Our target was YjaB, a bacterial N-acetyltransferase. The site in question combined a helical surface, carrying both hydrophobic and charged side chains, with neighbouring strands and a glycine-containing loop.

The target sequence was: MIQKVNKTEYPELISVWESSVKATHDFLKPEDFIFYKELIPNFFDNVSLYCIKNDQQQIIGFVGTHDESLEMLFVTADQIGKGIGKRLLLYAINELKISKVDVNKENQTATSFYKHFGFEVKSTSDLDGCGKPYPILHLELTKKPLN

The starting antibody Fv was: VH: EVQLVESGGGLIQPGGSLRLSCVVSGFKTRNQALSWIRQAPGKGLEWVSVIFPFNFKLYADSVKGRFTISRDSSQNTLYLQMNSLRAEDTAVYYCARGFFIASAWGQGTLVTVSS VL: DIQMTQSPSPLSASVGDRVTITCQASQDIYSNLNWYQQKPGKAPKLLIHDASSLQAGVPSRFSGSGSGTDFTFTISSLQPEDIATYYCQQALGLSVTFGGGTKVEIK

The predicted pose of the binder on its target:
């Protein structure tokens, strides 16, 4: 069900990322969207990647972790709100043992999602990790989700 | 409070090597892009190198193959290893938080490459 | 390579004068332009990012405007402490280029 991503599947991850970000990140300037699309493949080898596929073996969502941090969580636009994000997050918490996540301050929906699952804001940054002016909330898990 | 403090500058002969250090406080180096920017005496600013999260690195063409940027996350320290130094590398070297926007700067360390 | 042409350089003005510095990019950089102040013997300091966004704690006499290829930095009333060199800097994609700088002096 949730399974490890092969390196040959990286182009499919970029497509999932693109679909998700277009639907959820309207605050992102077009030139920064293009920049991040070109940059994100450079990060795949540095995280542990897991995905969910549909019945046609197409990736519909993925998660990337590094140490205790959730670095990536993306779901294709047509699968948002269908529990795919919940399944990936719970896997990351329970199996991959993450306790930290960063979220764009302007992405209120994602912030509410993480808070619902027991994360709380611990600090903020004015710049994102690549140094662009997209403020970040640094969240930490303080209450394990109910079963 | 964000602080960046460079050290390791000095006088070196052409062809020599030098390692610059930048000790950072007020944020974690692992989570931010960090840059080296230099300024030759009486000249303008020139970007030298950047390290992004997950150790993705870029270099100016003028230093590529000779300089290596790195980071020790446990010591919250940025480094610039400079090899095969040339007279035109003479400059004050600044470390800075960021790349696209250099939001905080150290005070710089002077590197002089002279016979 | 995106070339940044900064003018005038140098600039002399009297206390209280309106000072204008221009910066021209060799291609469209949208609003991806920053302004720095460097006082003699000091590190540069970011004043303005994204063409017009003033950094916290920067006096309101400083402002920036422009988009595309033509950008303007303004000091509405020059003060003695504004003696410095001012740099523009573009940040499009994986490219960062500084202008040549404008040294502002008091007459």
């Amino acid at each position: 069900m949730i399974q490890k991503v092969n390196k040959t599947e990286y182009p499919e991850l970029i497509s999932v990322w693109e679909s998700s970000v277009k639907a959820t990140h309207d605050f992102l300037k077009p030139e920064d969207f293009i920049f991040y699309k070109e940059l994100i493949p450079n990060f795949f080898d540095n995280v542990s990647l897991y995905c969910i596929k549909n019945d046609q073996q197409q990736i519909i969502g993925f998660v990337g972790t590094h140490d205790e941090s959730l670095e990536m969580l993306f779901v294709t636009a047509d699968q948002i709100g269908k529990g795919i994000g919940k399944r990936l997050l719970l896997y990351a918490i329970n199996e991959l043992k993450i306790s930290k996540v960063d979220v764009n301050k302007e992405n209120q929906t994602a912030t509410s999602f993480y808070k619902h699952f027991g994360f709380e804001v611990k600090s903020t940054s004015d710049l994102d990790g690549c140094g662009k002016p997209y403020p970040i909330l640094h969240l930490e898990l303080t209450k394990k989700p109910l079963n | 409070e964000v602080q960046l403090v460079e050290s390791g500058g000095g006088l070196i002969q052409p062809g020599g090597s030098l390692r610059l250090s930048c000790v950072v406080s007020g944020f974690k180096t692992r989570n931010q892009a960090l840059s080296w920017i230099r300024q030759a005496p009486g000249k303008g600013l020139e970007w030298v190198s950047v390290i992004f999260p997950f150790n993705f690195k870029l270099y100016a063409d003028s230093v590529k193959g000779r300089f290596t940027i790195s980071r020790d996350s446990s010591q919250n320290t940025l480094y610039l290893q400079m090899n095969s130094l040339r007279a035109e590398d003479t400059a004050v070297y600044y470390c800075a938080r960021g790349f696209f926007i250099a939001s905080a700067w150290g005070q710089g360390t002077l590197v002089t490459v002279s016979s | 390579d995106i070339q940044m042409t900064q003018s005038p350089s140098p600039l002399s003005a009297s206390v209280g004068d309106r000072v204008t510095i221009t910066c021209q990019a060799s291609q469209d950089i949208y609003s991806n332009l920053n302004w720095y102040q460097q006082k003699p013997g000091k590190a540069p300091k970011l004043l303005i990012h994204d063409a017009s966004s003033l950094q916290a704690g920067v006096p309101s006499r400083f402002s920036g405007s422009g988009s595309g290829t033509d950008f303007t930095f303004t000091i509405s009333s020059l003060q003695p402490e504004d003696i410095a060199t001012y740099y523009c800097q573009q940040a499009l994609g994986l490219s960062v280029t500084f202008g040549g700088g404008t040294k502002v002096e008091i007459k």

Residues are numbered sequentially along each chain, not by an antibody scheme. Every structure, and every rise or fall in binding, came from computation and was never checked by experiment.

At the outset, heavy-chain Phe54 and Phe56 lay against the helical surface, while heavy-chain Ala33, Phe52, Pro53, Phe100 and Ile101 met the target loop from Gly129 to Pro133. The light chain covered target Lys29, Glu31 and Phe35. Each step was compared with the best design up to that point, which I'll call the parent sequence.

We began with heavy-chain R30Q. The arginine had rested on target His66, hydrogen-bonded to it, and formed a salt bridge with Glu71. Predicted binding was essentially unchanged. Glutamine made no lasting contact, which suggested that those polar interactions contributed little. The parent sequence stayed.

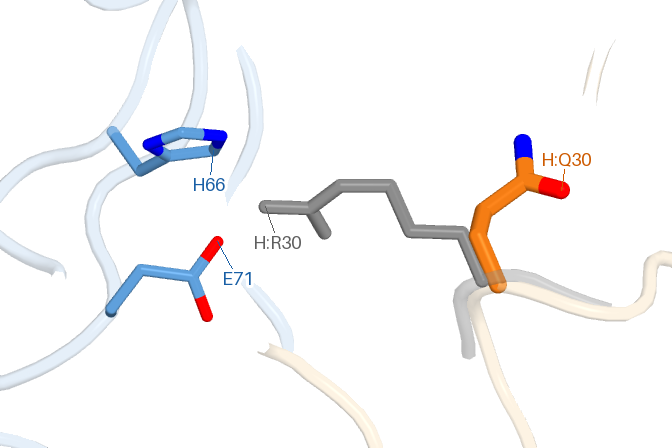
Heavy-chain R30Q is shown with the old side chain gray, the new one orange, and target His66 and Glu71 blue. Throughout, dashed lines are the polar contacts of just the one model drawn; the text goes by what most predictions agree on, which may be fewer bonds.

Next came heavy-chain N31T + F54K. Asn31 had only grazed target Gly129, whereas Phe54 had nestled among Phe43, Asn46, Val47 and Glu71. The result was a predicted loss. Thr31 made no stable contact, and Lys54 turned to target Asp102, forming a salt bridge, and to Gly129. The antibody shifted, gaining light-chain contacts but losing the hold of heavy-chain Ala33 on the target loop. Vacating a partly hydrophobic patch probably hurt, although neither substitution was tested alone.

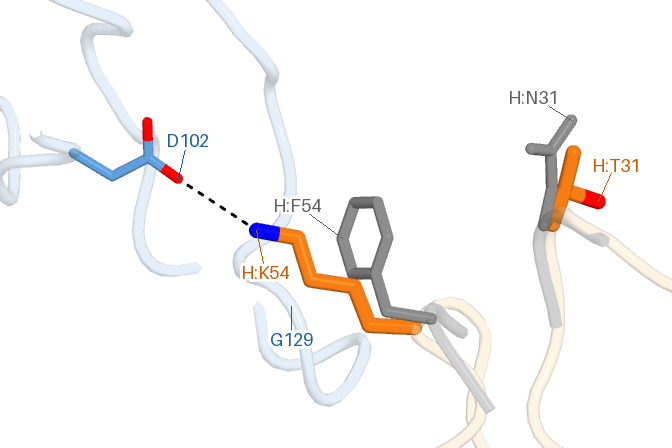
Heavy-chain N31T + F54K appears with target Asp102 and Gly129, the old binder overlaid on the new pose.

Heavy-chain N31I replaced that same asparagine at the edge of target Gly129. Neither gain nor loss was predicted. Isoleucine merely brushed Gly129 and His138, apparently burying too little surface to matter, and light-chain His49 picked up target Pro133. The substitution was not kept.

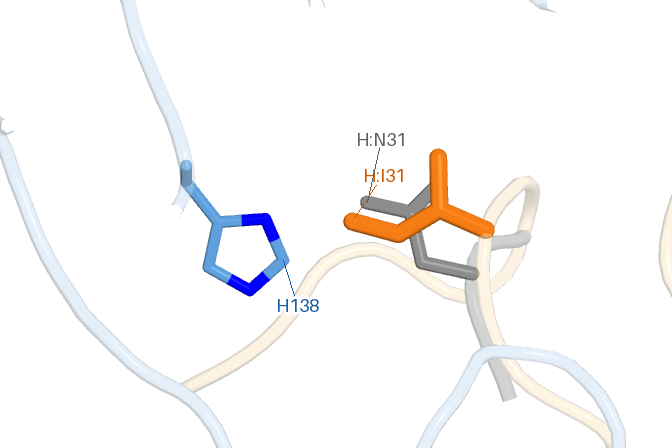
Heavy-chain N31I is drawn beside target His138.

In heavy-chain F54Y + I101L, the old residues had contacted the target's Phe43 patch and Pro133, respectively. The prediction came out level with the parent sequence, which stood. Tyr54 preserved the packing and added a hydrogen bond to target Glu71. Leu101 moved to target Leu127, while light-chain His49 covered Pro133. A new hydrogen bond often just replaces one made with water, which may have happened here.

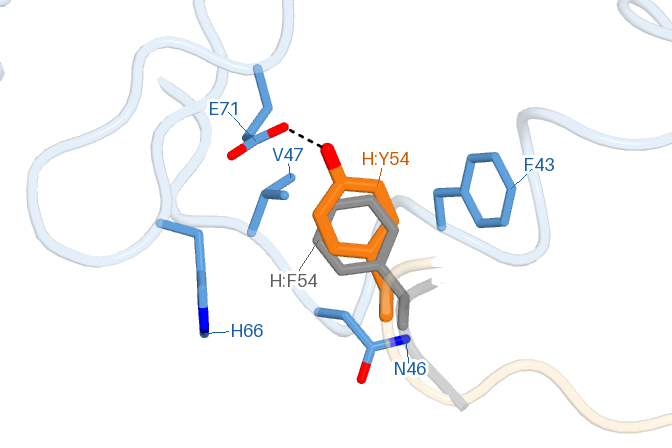
Heavy-chain F54Y sits among target Phe43, Asn46, Val47, His66 and Glu71.

Then came heavy-chain I101K + S103R. Ile101 had leaned on target Pro133, and Ser103 had scarcely reached Leu127. This pair brought a predicted loss. Arg103 did lie against Leu127, but Lys101 only skimmed Gly131, and the salt bridges to target Lys29 and Glu71 disappeared, along with a hydrogen bond to Glu31. Lost hydrophobic packing or added positive charge could have been responsible.

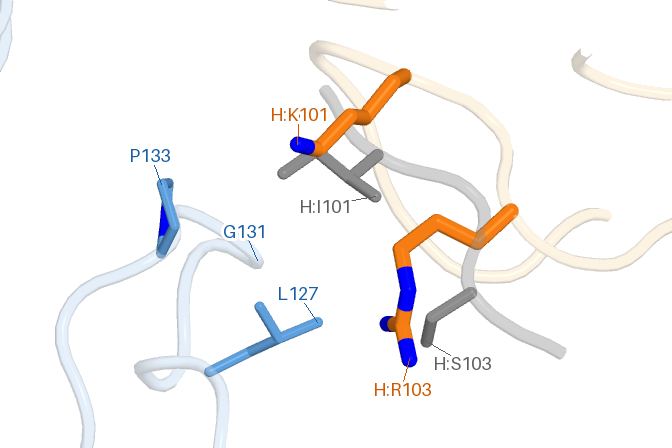
Heavy-chain I101K + S103R is shown with target Leu127, Gly131 and Pro133.

Heavy-chain S103V changed only that serine on the fringe of target Leu127. It gave a predicted gain and entered the parent sequence. Valine settled against the leucine, and a small nonpolar side chain plausibly suited that neighbour better than a hydroxyl did. Heavy-chain Arg30 gave up its salt bridge to target Glu71, pairing with Asp67 in the new model.

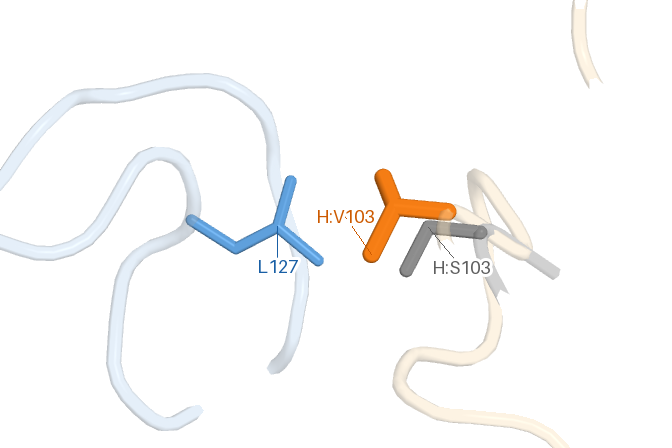
Heavy-chain S103V appears next to target Leu127.

With Val103 in place, heavy-chain F54L replaced the ring that now touched target Phe43, Asn46, Val47, His66 and Glu71. Computed binding held steady. Leucine kept most of that packing and made a backbone hydrogen bond to Asn46, so aromaticity seemed dispensable here. Phenylalanine remained in the parent sequence.

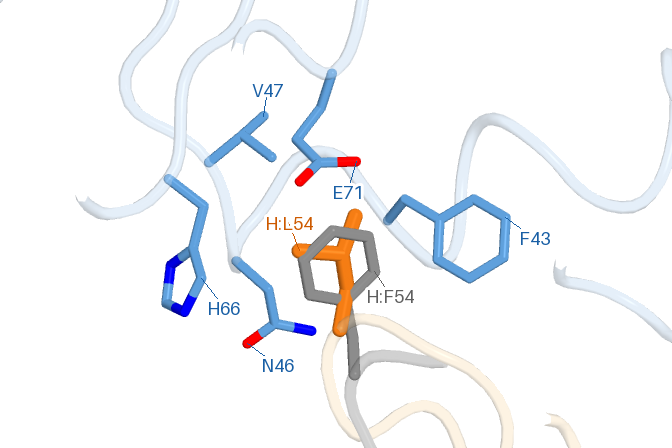
Heavy-chain F54L is surrounded by target Phe43, Asn46, Val47, His66 and Glu71.

The following step was heavy-chain F54I + light-chain D50T, altering the same ring and an aspartate salt-bridged to target Lys29. No appreciable change was predicted, and neither substitution was retained. Ile54 held the patch except for Val47, while Thr50 only grazed target Glu31 and Lys132. The pose shifted, loosening contacts with target Cys130 and adding others with His138 and the Asp128 backbone, which may have offset the missing salt bridge.

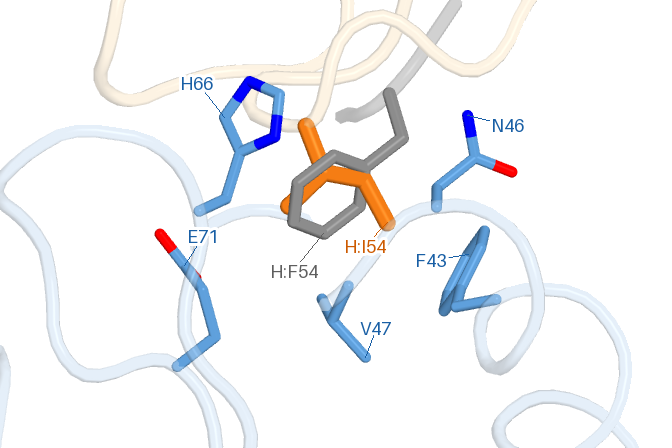
Heavy-chain F54I is shown with target Phe43, Asn46, Val47, His66 and Glu71.

Light-chain Y30P + D50E replaced a tyrosine resting on target Glu31 and the aspartate paired with Lys29. The predicted effect was neutral, leaving the parent sequence intact. Pro30 still touched Glu31, and Glu50 kept the salt bridge while reaching target Pro133. Both replacements apparently did much the same job as the originals.

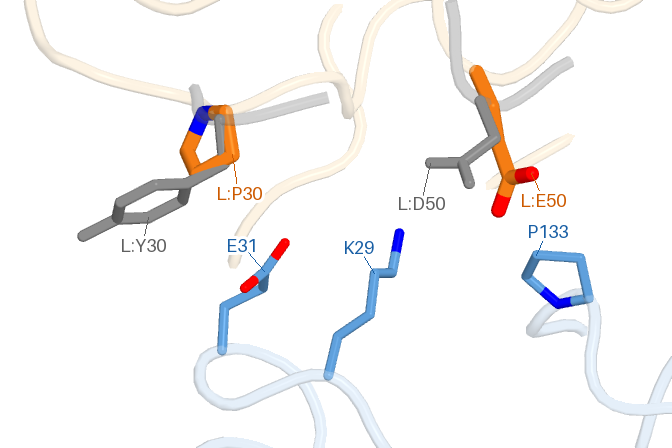
Light-chain Y30P + D50E appears with target Lys29, Glu31 and Pro133.

Next was heavy-chain A33H + F54H. Ala33 had sat against target Cys130, its backbone hydrogen-bonded to that of Gly129, and Phe54 had occupied the Phe43 patch. A large predicted loss followed. The complex could not be modelled reliably, so no contacts could explain it. Histidine might have crowded the loop at position 33, or been too polar at 54.

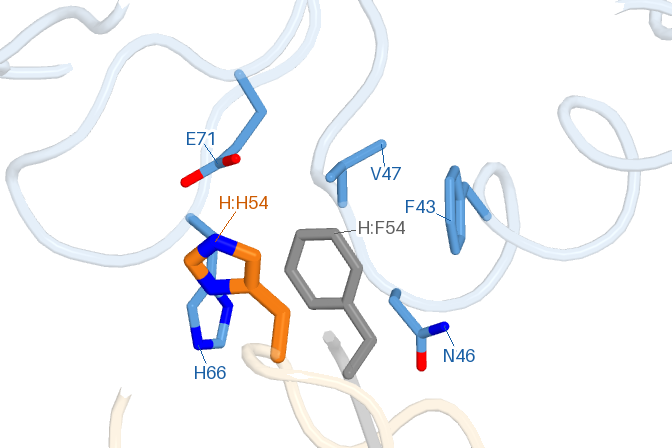
Heavy-chain F54H is drawn with target Phe43, Asn46, Val47, His66 and Glu71.

Heavy-chain V103G + light-chain D50R changed the partners of target Leu127 and Lys29. Here the computation indicated a loss. Glycine let go of Leu127. Arg50 found a salt bridge with target Asp32 and touched Pro133, but sat close to the positive charges of Lys29 and Lys132. Light-chain Asn32 also lost its hydrogen bond to Lys29. Missing packing and charge repulsion were both plausible causes, and this step could not separate them.

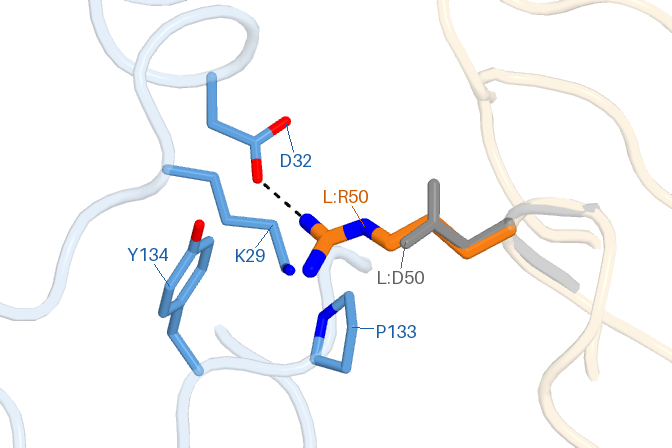
Light-chain D50R appears with target Lys29, Asp32, Pro133 and Tyr134, the old binder overlaid on the new pose.

We then came to heavy-chain P53K + F56Y. Pro53 had lain against target Gly129 and Cys130, and Phe56 against Leu39. Together the substitutions produced a predicted gain, and both were carried forward. Lys53 formed a salt bridge with target Glu71 and took over the backbone hydrogen bond to Gly129 from heavy-chain Ala33. Tyr56 spread across target Leu39, Asn42 and Phe43, and heavy-chain Arg97 paired with target Asp126. Better charge matching, broader helix coverage or both may have helped.

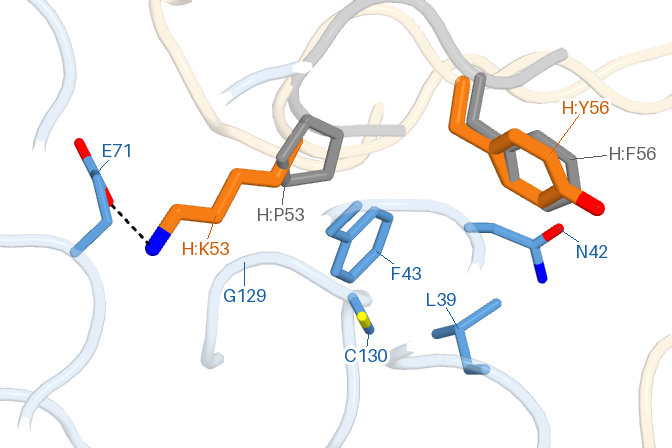
Heavy-chain P53K + F56Y is shown with target Leu39, Asn42, Phe43, Glu71, Gly129 and Cys130.

In light-chain Y30E + G93I, the tyrosine had contacted target Glu31 and the glycine had just brushed Phe35. Predicted binding hardly moved, and the pair was set aside. Glu30 sat near the like charge of Glu31, while Ile93 found no consistent partner. Exposure to water may have softened the repulsion.

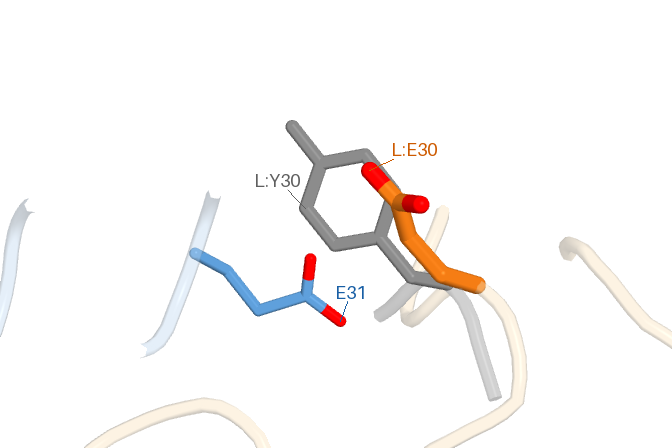
Light-chain Y30E is drawn beside target Glu31.

Heavy-chain F52I + light-chain L94E replaced side chains lying against target Cys130 and Phe35, respectively. The predicted gain was large, and this became the parent sequence. Ile52 and Glu94 kept those same partners, while heavy-chain Lys53 gained packing against target Phe43 and Cys130. Perhaps the smaller residue at 52 let its neighbour settle in, but the contacts did not fully explain so large an effect, and neither substitution could be credited alone.

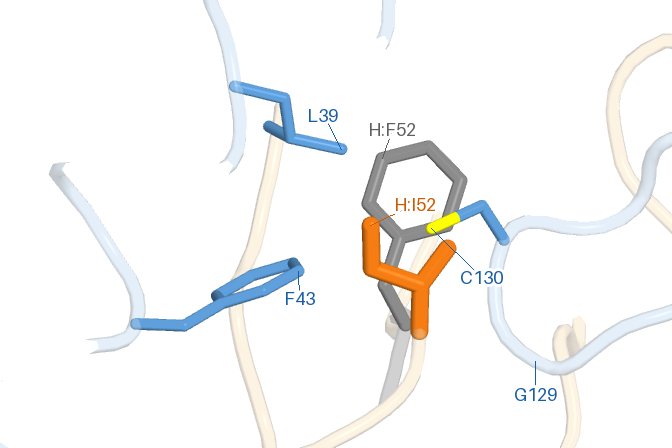
Heavy-chain F52I appears with target Leu39, Phe43, Gly129 and Cys130.

Light-chain G93Y + E94D changed a glycine that by then had no stable contact and the glutamate on target Phe35. The prediction was about even, so the parent sequence stayed. Tyr93 reached target Glu31 and Ile34, and Asp94 remained on Phe35. Extra contact in this region seemed to add little.

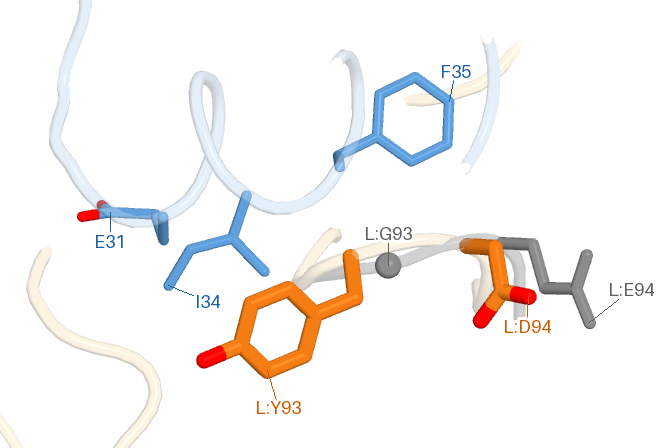
Light-chain G93Y + E94D is shown with target Glu31, Ile34 and Phe35.

The best design overall therefore carried heavy-chain F52I + P53K + F56Y + S103V and light-chain L94E. It showed a large predicted gain over the start, with a confidently modelled interface.

Its sequence was: VH: EVQLVESGGGLIQPGGSLRLSCVVSGFKTRNQALSWIRQAPGKGLEWVSVIIKFNYKLYADSVKGRFTISRDSSQNTLYLQMNSLRAEDTAVYYCARGFFIAVAWGQGTLVTVSS VL: DIQMTQSPSPLSASVGDRVTITCQASQDIYSNLNWYQQKPGKAPKLLIHDASSLQAGVPSRFSGSGSGTDFTFTISSLQPEDIATYYCQQALGESVTFGGGTKVEIK

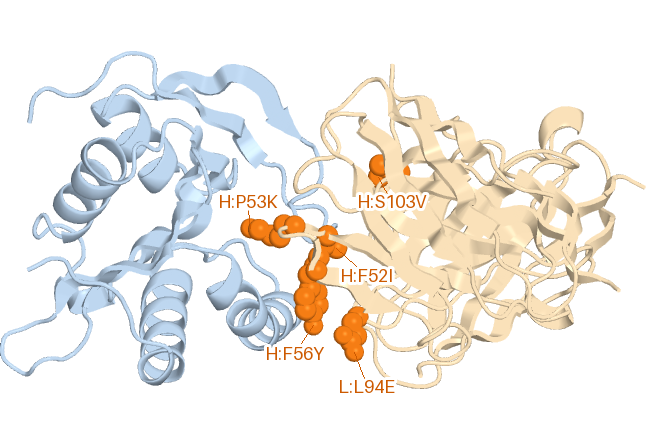
The whole final complex is shown with the target pale blue, the binder pale orange, and side chains differing from the start as orange spheres.

So what did this target want? The predictions favored a compact hydrophobic residue at heavy-chain 103 against target Leu127, the only gain traced to a single substitution. At heavy-chain 54 they favored a hydrophobic side chain on the Phe43 patch, with phenylalanine, tyrosine, leucine and isoleucine all accommodated. Around it, in combination, they favored heavy-chain Ile52 on target Cys130, Tyr56 along the helix, and Lys53 spanning helix and loop. In the final model that lysine held on through packing and its backbone hydrogen bond, without the Glu71 salt bridge. Heavy-chain Phe100 and Ile101 covered target Phe35, Lys132 and Pro133, while heavy-chain Arg30 and Arg97 paired with target Asp67 and Asp126.

On the light chain, the favored design placed Ser31, Asn32 and Asp50 around target Lys29, and Glu94 on Phe35. Glutamate also served at 50, as did threonine in a shifted pose, and positions 30 and 93 were permissive. The choices to avoid were each seen only in paired substitutions with predicted losses: lysine at heavy-chain 54, histidines at heavy-chain 33 and 54, positive charges at heavy-chain 101 and 103, and glycine at heavy-chain 103 alongside arginine at light-chain 50.